A minibinder against a DUF1566 domain-containing protein

A tyrosine set in a loop between a threonine and an isoleucine marked the binding site on this target, a DUF1566 domain-containing protein from Flavobacteriaceae. The binder had 63 residues and faced the site with two helices and the loop between them. All structures and shifts in binding described here were computed, and none was measured.

Target sequence: MKNIFKIILFLTSILTLSSCSKNDADNSQAIEIGDFYEGGIVFYLDDTGEHGLVCATKDLIQPMRWGYNDVLLNNTQQTIGSGLANTQAIAAAYPDIETAAKLCLNFEYNEYDDWYLPSLDELNLIYINKNKINPTAIANDGEAFQALDDDRSNYWSSSEGGEMNAWLIQFDTGVTKTYYKTYIQHMRAIRAF

Starting binder: DEVKRKLRDEIYDLAFEHQGPLPEEFYEILVKIFKTDSEKERKKYKNKLKEILEKIEKKKEKQ

Predicted complex (target, then binder):
Amino acid sequence: MKNIFKIILFLTSILTLSSCSKNDADNSQAIEIGDFYEGGIVFYLDDTGEHGLVCATKDLIQPMRWGYNDVLLNNTQQTIGSGLANTQAIAAAYPDIETAAKLCLNFEYNEYDDWYLPSLDELNLIYINKNKINPTAIANDGEAFQALDDDRSNYWSSSEGGEMNAWLIQFDTGVTKTYYKTYIQHMRAIRAF
Amino acid sequence: DEVKRKLRDEIYDLAFEHQGPLPEEFYEILVKIFKTDSEKERKKYKNKLKEILEKIEKKKEKQ
Repeated sequence: MKNIFKIILFLTSILTLSSCSKNDADNSQAIEIGDFYEGGIVFYLDDTGEHGLVCATKDLIQPMRWGYNDVLLNNTQQTIGSGLANTQAIAAAYPDIETAAKLCLNFEYNEYDDWYLPSLDELNLIYINKNKINPTAIANDGEAFQALDDDRSNYWSSSEGGEMNAWLIQFDTGVTKTYYKTYIQHMRAIRAF
Repeated sequence: DEVKRKLRDEIYDLAFEHQGPLPEEFYEILVKIFKTDSEKERKKYKNKLKEILEKIEKKKEKQ
């Protein structure tokens, strides 16, 4: 009887270890780039793998300008992590008009209302991962990024380029460039989790 | 949502050839056209957007 209990306990321990390593809280349940998580699609993870950035599954429906072409804000950054502060700065600079930034801050989607316009480097991470993002977006009631030629596939960033222009990425090629703040462009909002 | 997505694509195509500065009236109508559920009002606003772009193009030809 004592030896049978040891064998049963050893087999139970092995099964538990195997289950814990693969099925319960294993790395396959860890958040990965391209996952639908926290209302969007993961495109950035911090060193812990527990926090990061998601993009919305679809573009904002209303194409919009970045701002005016005669006001230098000079208070935006291009770096990963800058998008929220940039978006807030743009919205504050243009209180009386609709802007890409204001539309993102007012965006309520997938039970979240803390969406914002990505910085240039955040937007570039989205572009780099678009082949993982697009299938997840379509599977979750969204849309692929616009892939038409040239200026028909441009997406605004929240990064100012100068007095007259702001940074965008052309999503068919990944080219980063600036364009007049007053033009309408596509927007894909992001949020932090 | 499909109706508004098609409208977005139409507006983007319409504006594609006029990627210069747009007048404030264009943006005012752009806001209104996405707020309405009336197909009659959408057609009216689309025509106004076309008229604005045509006026800009005619001004360029005379210069």

Trial 1 made Asp1Glu at the binder's N-terminus, where the aspartate only grazed target Lys58. Predicted affinity was about the same, and the starting design remained the running best. The longer glutamate formed a salt bridge with Lys58, perhaps worth little at a mobile chain end.

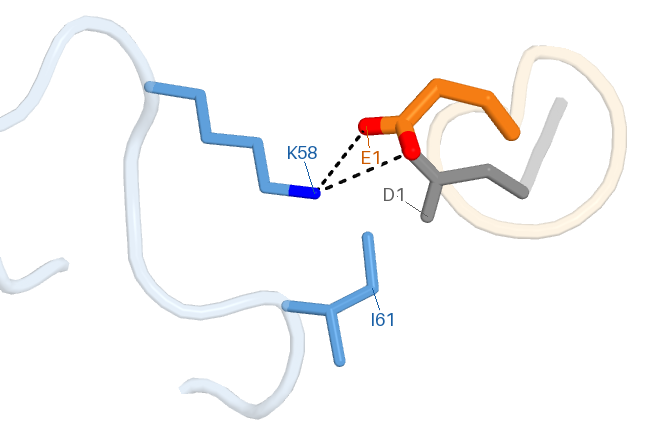
Asp1Glu near target Lys58 and Ile61, with the old side chain gray, the new one orange and target residues blue. Throughout, dashed lines are the polar contacts of just the one model drawn; only those that persist from model to model count as bonds in the text.

Trial 2 combined Ala15Met/Phe16Ile in helix 1, where the alanine touched target Ile184 and the phenylalanine lay against target Asp151 and Arg152. The pair ranked level with the running best and was dropped. Both new side chains met the same partners, which may explain the tie.

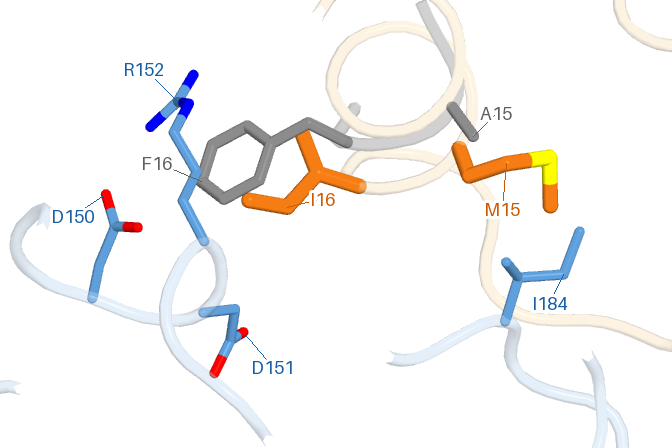
Ala15Met/Phe16Ile with target Asp150, Asp151, Arg152 and Ile184.

Trial 3 was Tyr12Thr in helix 1. The tyrosine nestled among target Pro63, Arg152, Ile184, Gln185 and His186, hydrogen-bonding to Gln185 and the Asp151 backbone. Predicted binding hardly moved, and the change was set aside. Threonine merely brushed Pro63, Ile184 and His186, so the contacts did not explain why it was tolerated.

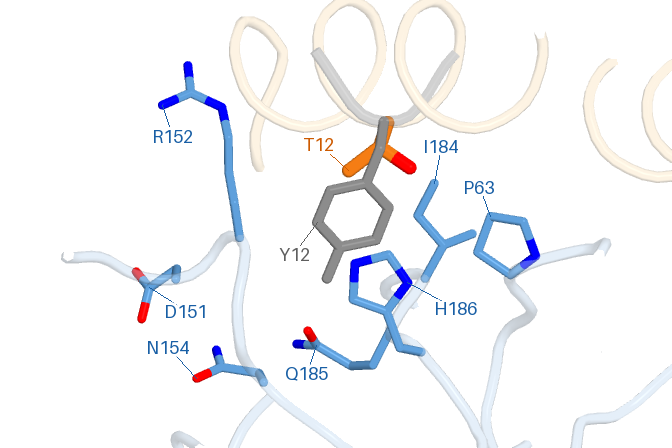
Tyr12Thr among target Pro63, Ile184, Gln185 and His186.

Trial 4 introduced Gln19Ile/Phe34Gln. The loop glutamine touched target Tyr183 and made a backbone hydrogen bond to it, while the helix 2 phenylalanine covered target Ile61, Gln62 and Pro63. The pair was predicted to impair binding and was discarded. Binder Ile19 touched target Tyr180 and Tyr183 without the hydrogen bond, and Gln34 bonded to the target backbone at Ile61 and Gln62 but left Pro63. Either loss could have been responsible.

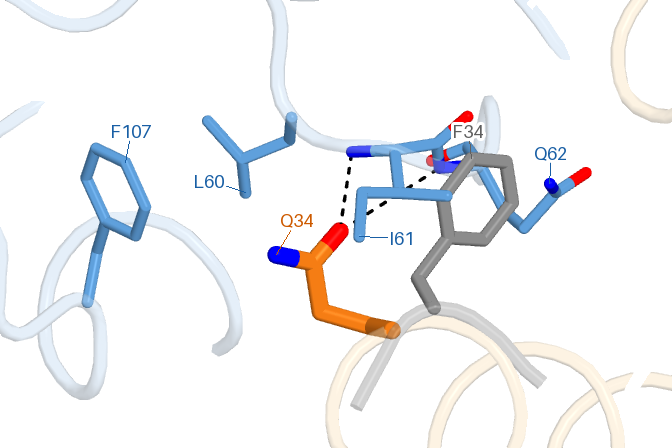
Phe34Gln near target Ile61 and Gln62, with the old binder laid onto the new pose.

Trial 5 placed Arg8Leu in helix 1, where the arginine rested on target Ile61 and Pro63 and formed a salt bridge with Glu143. Predicted affinity was far lower, so arginine stayed. Leucine kept only Ile61, and binder Lys4, Tyr12 and Leu30 also lost contacts. The salt bridge may have helped seat the whole binder.

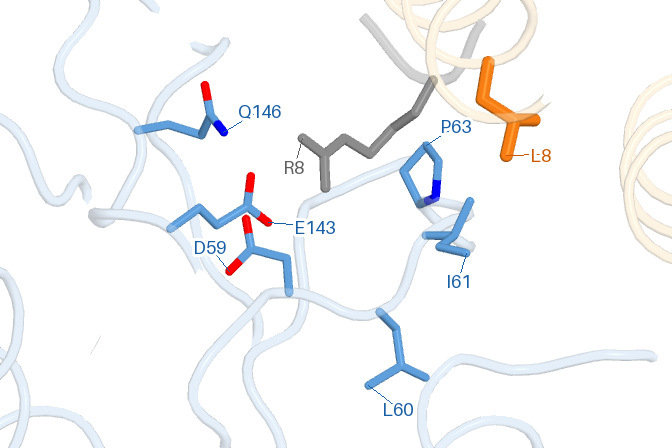
Arg8Leu with target Ile61, Pro63 and Glu143.

Trial 6, Phe16Tyr/Phe34Met, altered the ring against target Asp151 and Arg152 and the ring over target Ile61, Gln62 and Pro63. It ranked about the same and was not kept. Tyrosine retained Asp151, and methionine retained Ile61 and Gln62, suggesting that neither site strictly required phenylalanine.

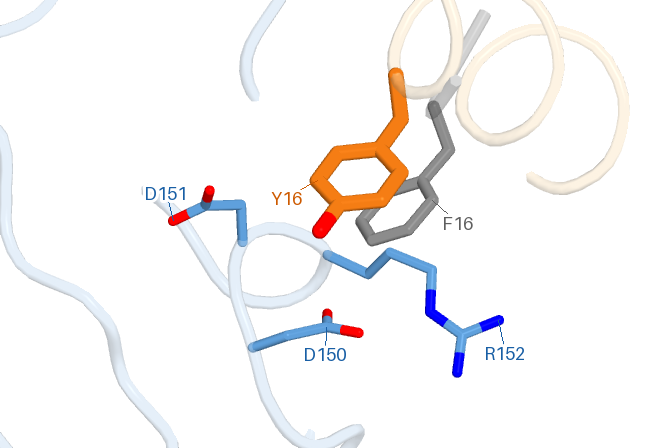
Phe16Tyr beside target Asp150, Asp151 and Arg152.

Trial 7, Tyr12His, replaced the ring that hydrogen-bonded to target Asp151 and Gln185. Expected affinity was essentially unchanged, and the running best stood. Histidine touched target Arg152, Ile184, Gln185 and His186 without those bonds, which again appeared dispensable.

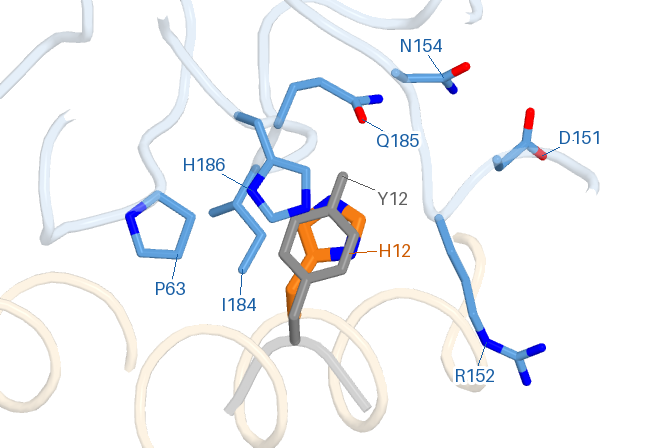
Tyr12His among target Arg152, Ile184, Gln185 and His186.

Trial 8 made Leu30Tyr in helix 2, where the leucine touched target Met64. This design was predicted to bind more tightly and became the running best. Tyrosine spread across target Gln62, Pro63, Met64 and Ile184, hydrogen-bonding to the Pro63 backbone and, through its own backbone, to Gln62. Its larger ring probably helped by bridging two target loops. Binder Pro21 and Leu22 also reached target Tyr180 and Tyr183, respectively.

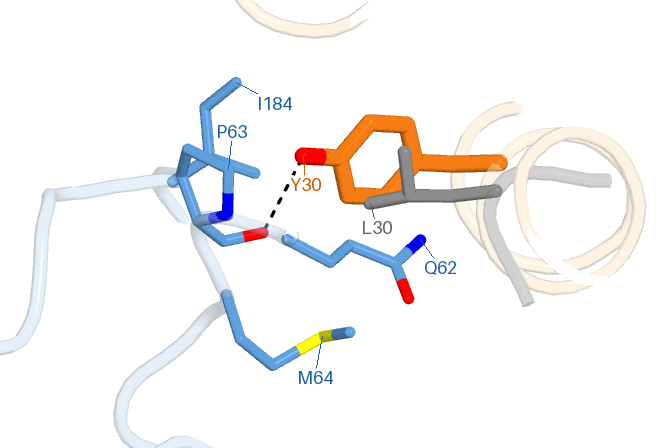
Leu30Tyr with target Gln62, Pro63, Met64 and Ile184.

Trial 9 tested Arg8Lys on that design, in which the arginine touched target Pro63 and paired with Glu143. The variant ranked far lower and was dropped. Lysine kept Pro63 but lost the salt bridge. Positive charge alone seemed insufficient, perhaps because reaching Glu143 took arginine's longer, forked side chain.

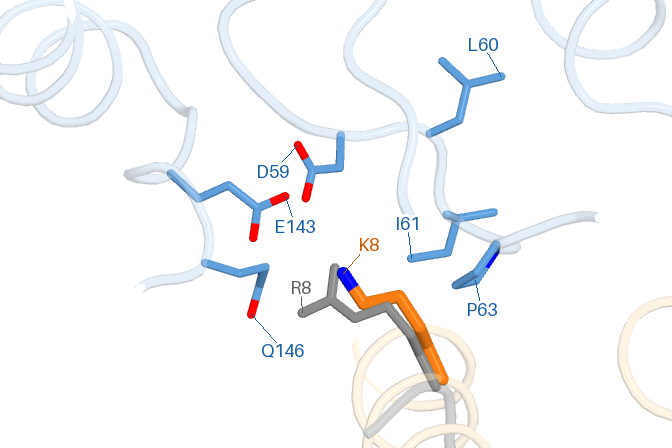
Arg8Lys with target Ile61, Pro63 and Glu143.

Trial 10 was Phe16Leu. The phenylalanine lay along target Asp150, Asp151 and Arg152, with its backbone bonded to target Tyr183. The change was expected to enhance affinity and was carried forward with Leu30Tyr. Leucine kept all these contacts except Asp150. It may have fitted this charged loop more comfortably, although the contacts offered no clear reason for the gain.

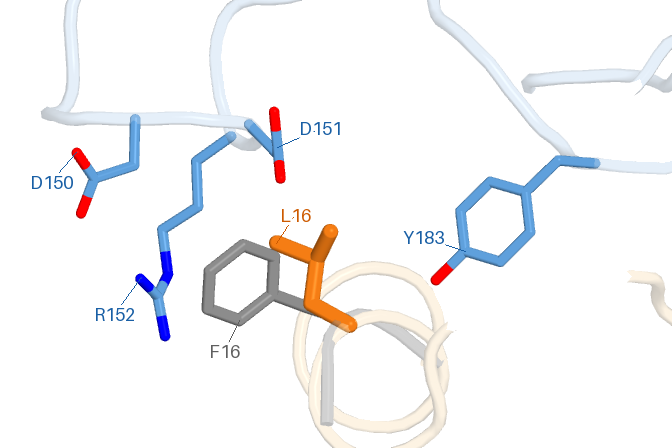
Phe16Leu beside target Asp150, Asp151, Arg152 and Tyr183.

Trial 11 brought Arg5Tyr to helix 1, where the arginine now leaned on target Ile61. No real difference in binding was predicted, and arginine was retained. Tyrosine leaned on the same residue, its ring apparently substituting for arginine's hydrocarbon stem.

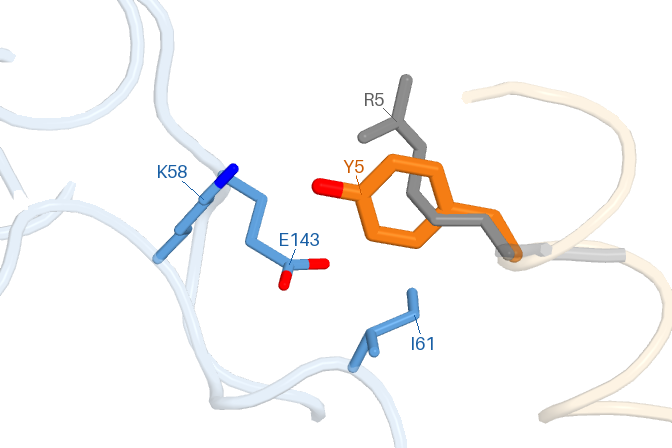
Arg5Tyr near target Lys58, Ile61 and Glu143.

Trial 12 joined Lys4Met/Pro21Arg. The helix 1 lysine touched target Ile61, and the loop proline touched target Tyr180. The pair ranked alongside the running best and was left behind. Methionine kept Ile61, while arginine found no stable partner. New contacts from binder Gln19 to target Tyr183 and Ile184 may have offset losses at binder positions 5, 15 and 21.

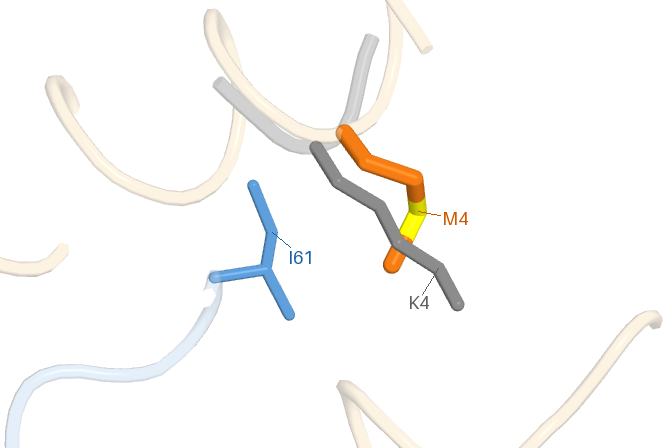
Lys4Met beside target Ile61.

Trial 13 made Tyr12Met/Val31Lys. The tyrosine still sat among target Pro63, Arg152, Ile184, Gln185 and His186, while the helix 2 valine skimmed target Gln62 and Glu98. Together the changes were predicted to improve binding, and both entered the running best. Methionine touched Pro63, Ile184 and His186 without hydrogen bonds, and lysine only brushed Gln62. Binder Arg8 gained target His186, and the binder's Leu22 backbone bonded to target Thr182. A flexible methionine may have let its neighbors settle, but neither change was tested alone.

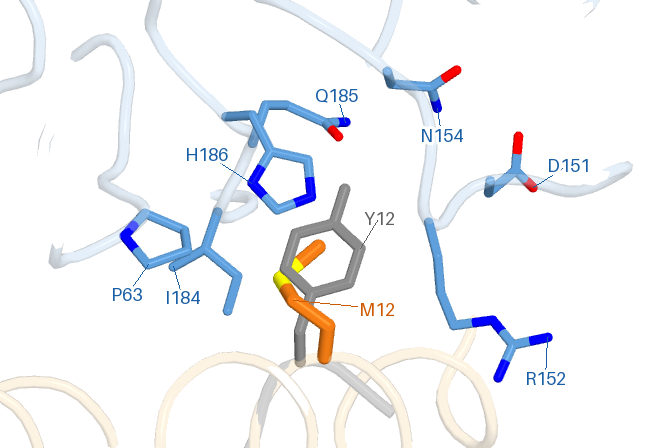
Tyr12Met among target Pro63, Ile184 and His186.

Trial 14 combined Arg8Glu/Leu16Ile. The arginine engaged target Pro63, Glu143 and His186, and the leucine touched target Asp151 and Arg152. The design was predicted to bind more weakly and was discarded. The binder shifted, leaving glutamate in faint contact with target Ile61 and isoleucine against target Pro63, Arg152, Ile184, Gln185 and His186. Repulsion from Glu143 was a plausible cause, though the two changes were not separated.

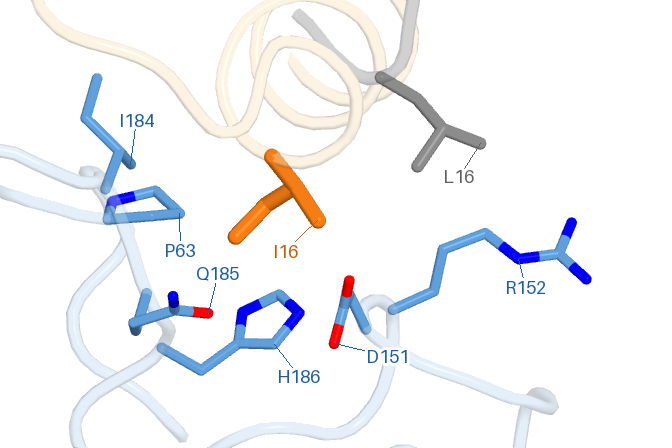
Leu16Ile near target Pro63, Arg152, Ile184 and His186, with the old binder laid onto the new pose.

Trial 15, Leu16Gly, removed the side chain lying against target Asp151 and Arg152. Predicted affinity was lower, and leucine stayed. Glycine made only a glancing contact with target Tyr183. The lost packing and glycine's tendency to loosen helices probably both contributed.

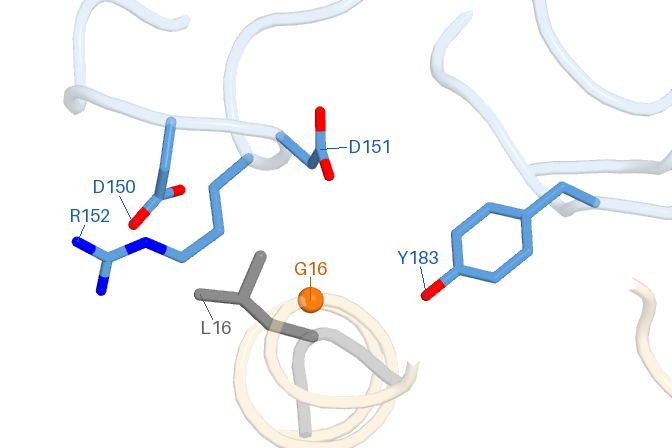
Leu16Gly with target Asp151, Arg152 and Tyr183.

Trial 16 placed Tyr27Asp in helix 2, where the ring rested on target Arg65, Thr182 and Ile184 and hydrogen-bonded to the Thr182 backbone. The change was expected to reduce affinity greatly and was rejected. Aspartate formed a salt bridge with Arg65, but binder Glu24 lost its own bridge to that residue, and backbone bonds from binder Ala15 and Gly20 to the target disappeared. The design seemed to have surrendered the ring's contacts merely to exchange one salt bridge for another.

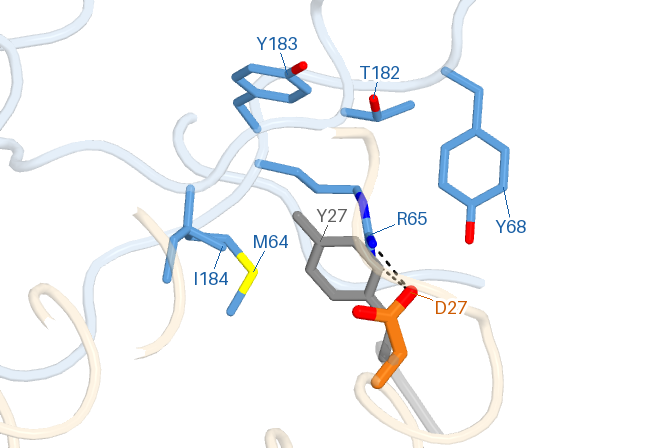
Tyr27Asp with target Arg65, Thr182 and Ile184.

The best design overall came from trial 13 and carried Tyr12Met/Phe16Leu/Leu30Tyr/Val31Lys. It ranked far higher than the start, and its interface was predicted with confidence.

Final binder: DEVKRKLRDEIMDLALEHQGPLPEEFYEIYKKIFKTDSEKERKKYKNKLKEILEKIEKKKEKQ

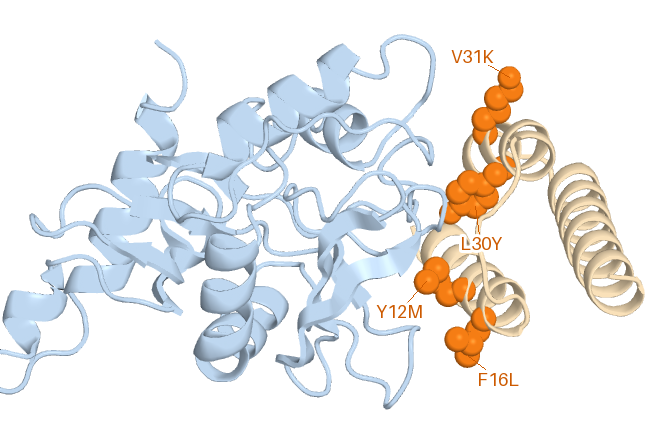
The final complex, with the target pale blue, the binder pale orange and side chains that differ from the start as orange spheres.

The predictions favored a binder built around Arg8, Tyr27 and Tyr30. Arginine at position 8 paired with target Glu143, while the two tyrosines combined broad packing with hydrogen bonds to the target backbone at Thr182 and Pro63. Leucine was preferred at binder position 16, against target Asp151 and Arg152. Position 12 accepted several side chains, with methionine over target Pro63, Ile184 and His186 favored in company with binder Lys31. Binder positions 1, 4, 5, 15 and 21 appeared tolerant of the changes tried. The predictions argued against replacing binder Arg8, even with lysine, putting glycine at position 16, trading Tyr27 for aspartate, or making Gln19Ile/Phe34Gln together.